Substitutions in a minibinder against an antibiotic biosynthesis monooxygenase

The target was an antibiotic biosynthesis monooxygenase, or possibly one domain of it.

Target sequence: MIGRHWRGLAYRERADAYQEHLERHTLPQLRSIPGHRGAYVLRREQRDEVEFVVLTLWDSLEAVRLFAGDEYETAVVPAEARELLLTFDEKVVHYQVAIEQSPALRG

Its site combined nonpolar residues such as Leu30, Ile33, Phe67 and Val76, a loop running from Gly69 to Pro78, and charged residues including Arg82 and Glu90. The binder, 71 residues long, faced this surface with its second helix.

Starting binder: HNSKEEEEEELEEEIRETRELIAEIKRILEELEDDDSEEAERLRSIYIRMLFQLEARLGRLERALREVRAQ

This is the structural model for those sequences.
Amino acid sequence: MIGRHWRGLAYRERADAYQEHLERHTLPQLRSIPGHRGAYVLRREQRDEVEFVVLTLWDSLEAVRLFAGDEYETAVVPAEARELLLTFDEKVVHYQVAIEQSPALRG
Amino acid sequence: HNSKEEEEEELEEEIRETRELIAEIKRILEELEDDDSEEAERLRSIYIRMLFQLEARLGRLERALREVRAQ
């Protein structure tokens, strides 16, 4: 399993719009890609900005290629989302998921 | 021989063409949005993959254009 890590910054006044774009457009569309396994959208308030971390989960790098193409280290940031962001990673980092722990195992 | 202005113009044309294709795919996906058939689901999967890959291409082209302009 592969974790694809991306980070971006939005102005505070645009942060909710960016989160809504992910929730209503980007994340639902990812479910249509074979090998996509889930996503986490993390946010952190700072002074005048909101930091977003988007971690997407994939069966393999081949599944990532279906999403991002052969240049899969390039971030996929649709034009509509780019209008809401101050800055963002233009390149992403891929990790092998070494450990996944489910709360269901605790009872 | 290739000048900075010629490289800029070529990238701008590729960007325009890529944006037009993205817009057309978005229109197709809108037409498929409420279709629950198995055929529509397959088409949505294909067009969504094309859309994401074209958006990645657009990002690379825009970065290349910025680099040329910074020279």

Every structure and binding verdict here came from computation rather than experiment. Each mutant was made from the best design so far, called the reference, and compared with it. All substitutions were in the binder.

1. E55K with E62M was predicted to bind more loosely than the reference, the starting design. Glu55 had rested against target Pro78, and Glu62 had formed a salt bridge with target Arg82. The mutant could not be placed reliably. Losing that charge pair may have hurt, although the two substitutions could not be judged separately.

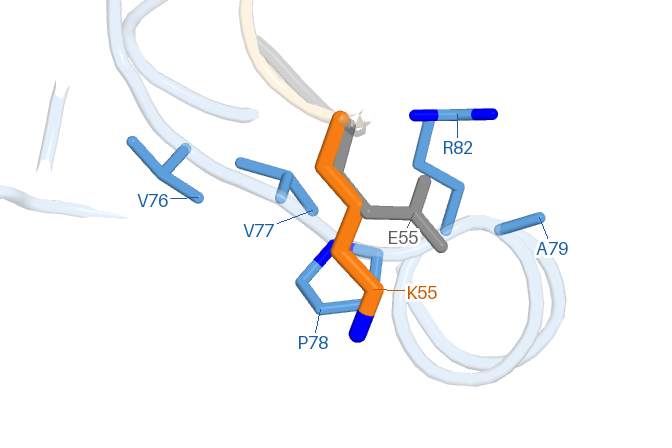
E55K overlaid on the earlier pose near target Pro78 and Arg82, with the old side chain gray, the new one orange and target residues blue. Dashes in these pictures mark polar contacts in a single prediction; the discussion ignores those that don't recur across predictions.

2. The predicted affinity of the A56N, R60Y mutant came out behind the reference. Ala56 had only grazed target Ala68 and Thr74 to Val76, while Arg60 had lain against target Glu71 and Thr74. No dependable binding position emerged, so the contacts offered no explanation.

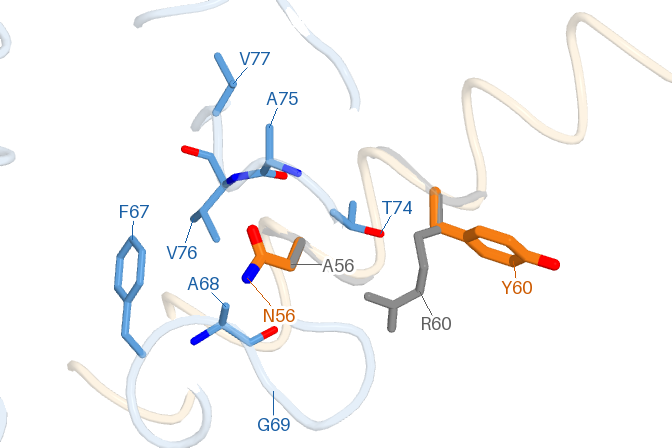
A56N and R60Y overlaid on the earlier pose beside target Ala68, Thr74 and Val76.

3. With E55Y, A56S and R60Y, computed binding went down. All three positions faced the target loop, and the mutant's placement was uncertain. Two aromatic rings may have been awkward to accommodate together, but no single substitution could be blamed.

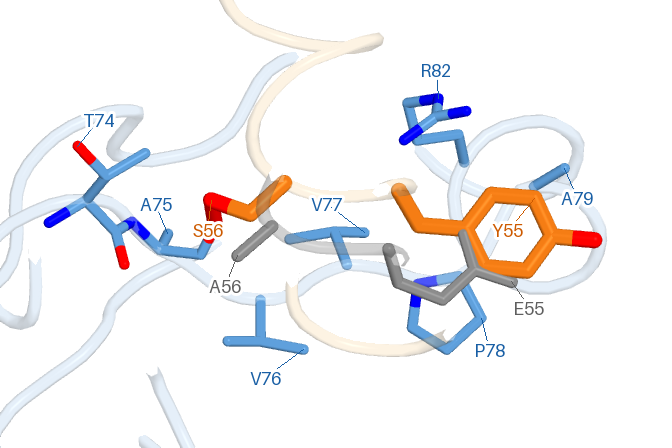
E55Y and A56S beside target Thr74, Val76 and Pro78.

4. After M50K, E55D and A56N, the binder was predicted to hold the target more tightly, and this mutant became the reference. Position 50 had no lasting contact before or after, and the shorter Asp55 still met target Pro78. Where alanine had hardly reached, Asn56 nestled against target Ala68 and Thr74 and hydrogen-bonded to the backbone of Ala68, Glu71 and Thr74. An amide suits exposed loop backbone because it can both donate and accept hydrogen bonds. Still, A56N had also been in mutant 2, so any benefit apparently depended on its companions.

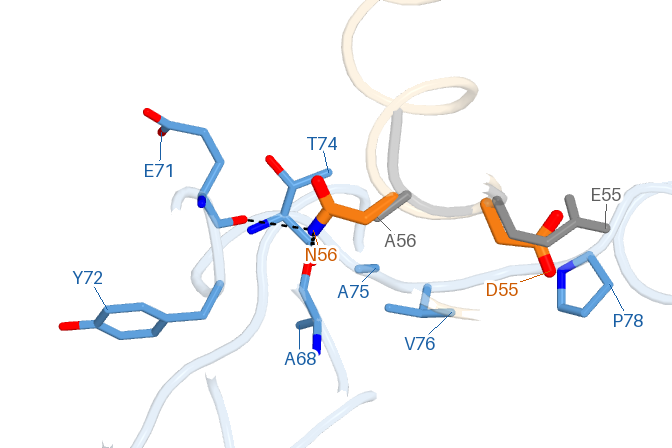
A56N and E55D among target Ala68, Glu71, Thr74 and Pro78.

5. G59L greatly strengthened predicted engagement and was carried forward. Gly59, lacking a side chain, had scarcely brushed target Thr74 and Arg82. Leu59 settled against target Thr74, Ala75, Phe88 and Glu90, though binder Gln53 lost its hydrogen bond to the backbone of target Arg65. The gain belonged to this one substitution, probably because leucine filled an empty space with nonpolar surface. It also favors a helix more than glycine does.

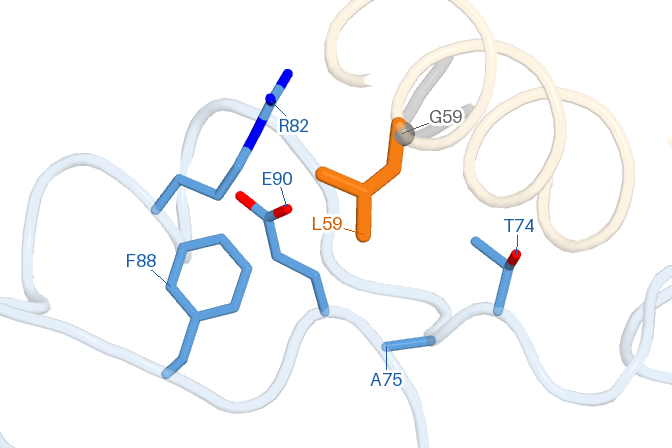
G59L among target Thr74, Ala75, Arg82, Phe88 and Glu90.

6. F52V with R63Q was flagged as probably far looser than the reference, and no credible complex was found. Phe52 had sat among target Gln29, Leu30, Ile33, Phe67 and Val76, a largely hydrophobic patch that valine would be too small to cover. Arg63 had touched the similarly charged target Lys91. Any relief from removing that repulsion did not rescue the pair.

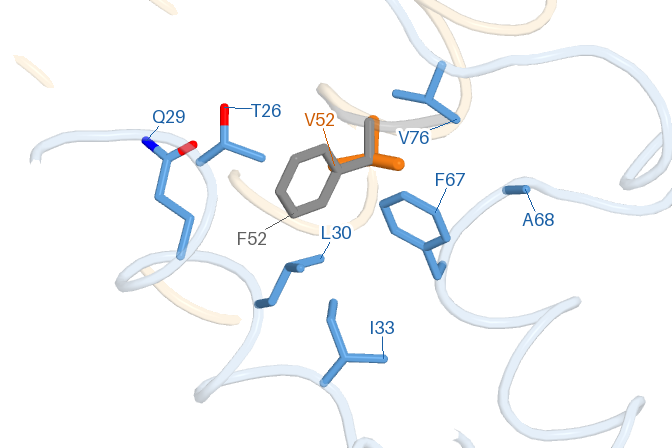
F52V overlaid on the earlier pose near target Leu30, Ile33, Phe67 and Val76.

7. The modelled affinity of the F52Y, R60H, R63D mutant fell far behind, and its position on the target was unresolved. Tyrosine kept the ring at 52 but added a hydroxyl, which may have fitted the nonpolar patch poorly. The mutant also replaced the arginines that had touched target Glu71 and Lys91, so the cause remained open.

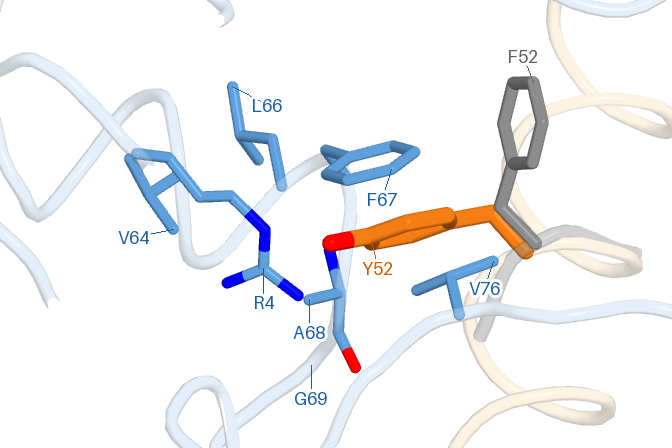
F52Y overlaid on the earlier pose near target Leu66, Phe67, Ala68 and Val76.

8. With F52N alone, predicted binding dropped sharply and no trustworthy placement remained. This isolated position 52. A small polar amide presumably could not replace the ring against target Leu30, Ile33, Phe67 and Val76. Together with the valine and tyrosine mutants, it suggested a need for both bulk and nonpolar character.

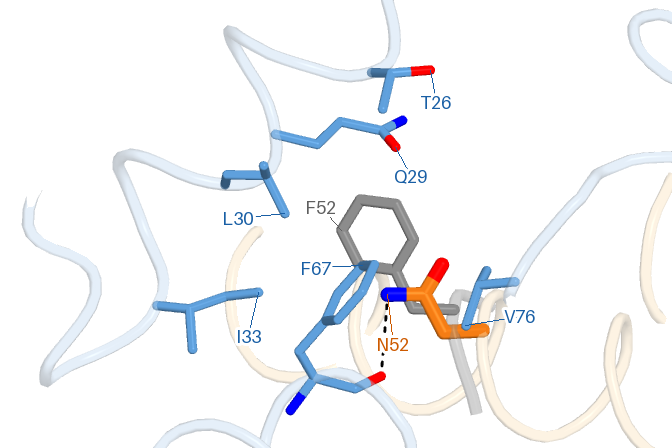
F52N facing target Gln29, Leu30, Ile33, Phe67 and Val76.

9. After L59F and E62I, the binder was expected to hold on far more loosely. Phe59 kept target Thr74, Phe88 and Glu90 but exchanged Ala75 for Arg82. Ile62 only skimmed Arg82, where glutamate had made a salt bridge, and binder Arg63 gained contact with target Glu90. The lost charge pair, an oversized ring or both could have been responsible.

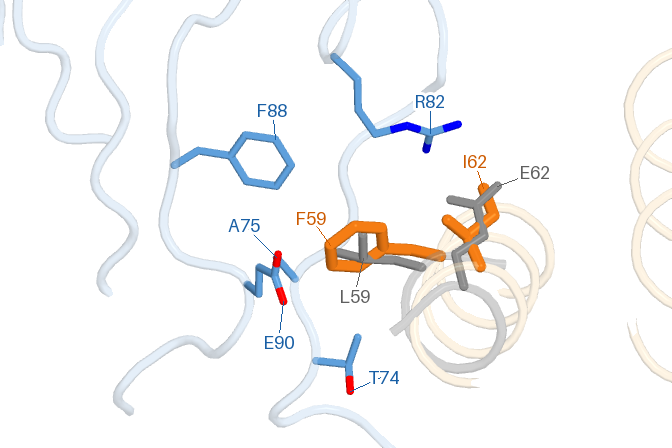
L59F and E62I near target Thr74, Arg82, Phe88 and Glu90.

10. R49I with L51K strengthened predicted engagement, making this mutant the reference. Arg49 had leaned on target Leu66, whereas Ile49 made only glancing contact with it and with target Ser32 to Pro34 and Phe67. Leu51 had had no steady partner, but Lys51 formed a salt bridge with target Glu80. That new charge pair was the likelier contributor, though it was not tested alone.

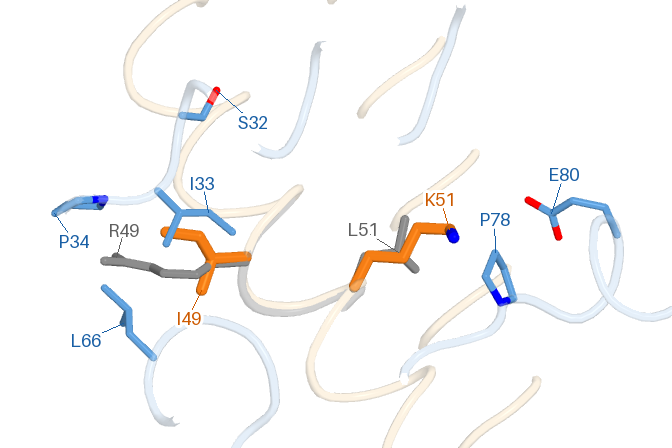
R49I and L51K with target Ile33, Leu66 and Glu80.

11. Q53S with R66Y was flagged as probably much looser than the reference, with no reliable binding position. Gln53 had hydrogen-bonded to the backbone of target Leu66 and touched Gly69, while binder Arg66 had paired with target Glu90. Serine was perhaps too short for the first job, and tyrosine lacked the charge for the second.

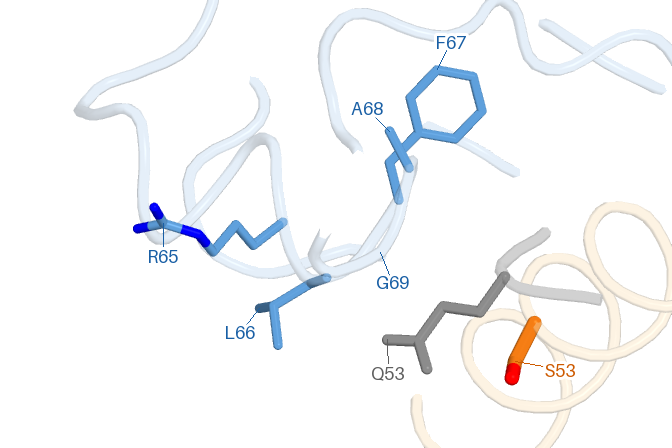
Q53S beside target Arg65, Leu66 and Gly69.

12. The predicted affinity of the L59D, E62D mutant came out far behind, and its placement was doubtful. Asp59 would put a negative charge where leucine had met target Ala75, Phe88 and the already negative Glu90. Asp62 kept its charge but had less reach toward target Arg82. Either could have contributed.

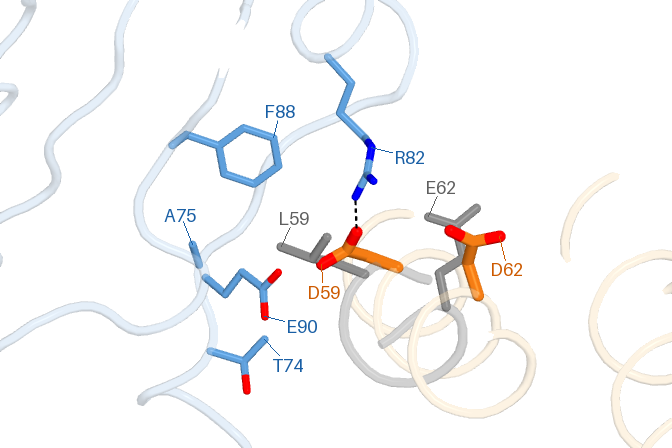
L59D and E62D near target Ala75, Arg82, Phe88 and Glu90.

13. With I48Y and N56A, computed binding went down. Tyr48 touched target Gln29 just as isoleucine had. Ala56 met target Val76 but gave up asparagine's contacts with Ala68 and Thr74 and its hydrogen bonds to the loop backbone. This supported a role for Asn56, although the tyrosine could have shared the blame.

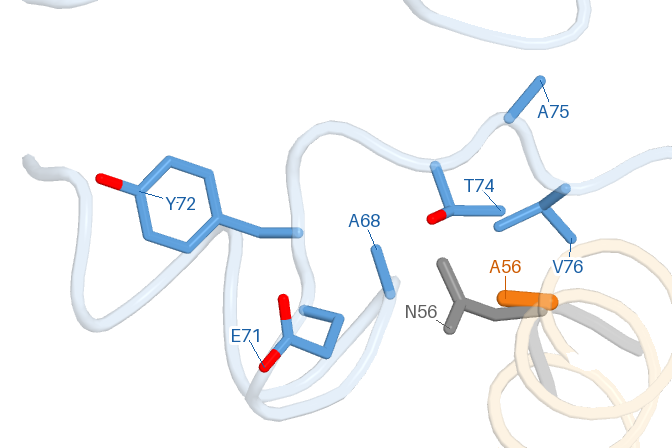
N56A beside target Ala68, Glu71, Thr74 and Val76.

14. After Q53M, the binder was predicted to hold far more loosely, and no convincing complex emerged. Methionine is about as long as glutamine but cannot donate a side-chain hydrogen bond to the backbone of target Leu66. Together with the serine mutant, this single substitution suggested that position 53 needed both reach and a polar tip.

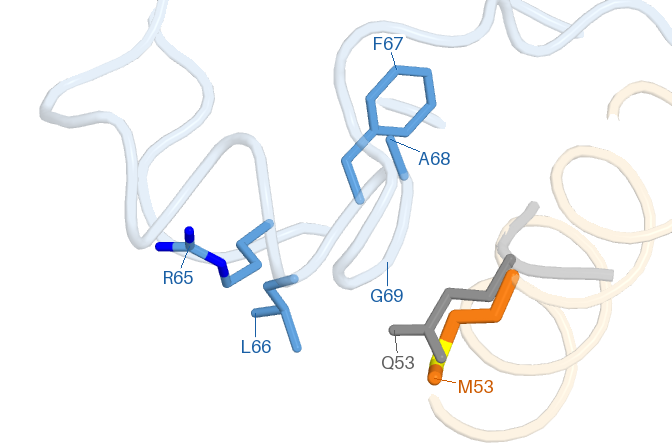
Q53M overlaid on the earlier pose near target Leu66, Ala68 and Gly69.

15. Y47N, N56S and R60Y together greatly weakened predicted engagement. Position 47 had no stable contact in either form. Ser56 kept none of asparagine's loop contacts, and Tyr60 did not take over arginine's contact with target Glu71. Binder Lys26, in the first helix, and Lys51 also lost their salt bridges with target Glu80. Such scattered losses suggested that the whole binder had shifted.

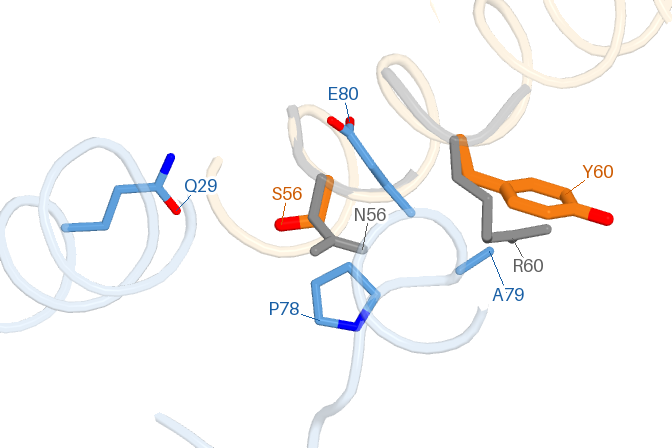
N56S and R60Y, with the old binder overlaid on the new pose, shown with target Gln29, Pro78 and Glu80.

16. L54G with R60Y was flagged as probably tighter than the reference and was kept. Position 54 made no persistent contact either way. Tyr60 lay against target Glu71 and Thr74, where arginine had met only Glu71, and binder Arg63 gained contact with target Glu90. Asn56 lost its hydrogen bond to target Ala68 and its side-on contact with Thr74. The ring may have covered the loop better, but R60Y had appeared in three weaker mutants. Only here did it accompany both Asn56 and Leu59, and the contacts did not reveal what Gly54 contributed.

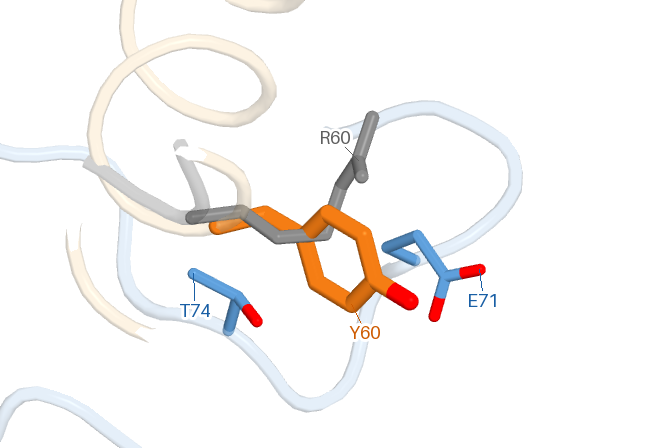
R60Y beside target Glu71 and Thr74.

Mutant 16 was the best design overall, with a confidently modelled interface and far better predicted binding than the start. It carried R49I, M50K, L51K, L54G, E55D, A56N, G59L and R60Y.

Final binder: HNSKEEEEEELEEEIRETRELIAEIKRILEELEDDDSEEAERLRSIYIIKKFQGDNRLLYLERALREVRAQ

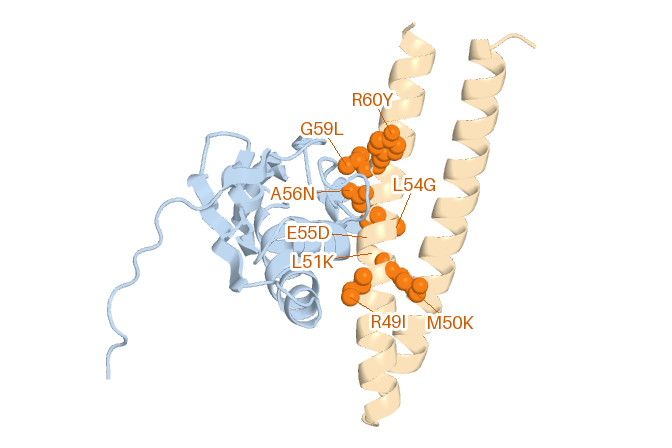
The final complex, with the target pale blue, the binder pale orange and side chains that differ from the start as orange spheres.

The predictions favored two hydrophobic anchors on the binder: phenylalanine at 52, against target Leu30, Ile33, Phe67 and Val76, and leucine at 59, against target Thr74, Ala75 and Phe88. Between them, they favored amides able to reach target backbone, with Gln53 bonding to Leu66 and Asn56 to Glu71 and Thr74. Single substitutions supported positions 52, 53 and 59, while the case for 56 rested on combinations.

Around this core, the preferred design paired binder Lys26 and Lys51 with target Glu80, binder Glu62 with target Arg82, and binder Arg63 and Arg66 with target Glu90. Tyrosine at 60 suited the loop only in some company. The predictions argued against smaller or more polar residues at 52, an empty space at 59 and loss of the amide at 53. Less conclusively, they also disfavored an acid or aromatic ring at 59, shrinking Asn56, and shortening or neutralizing Glu62.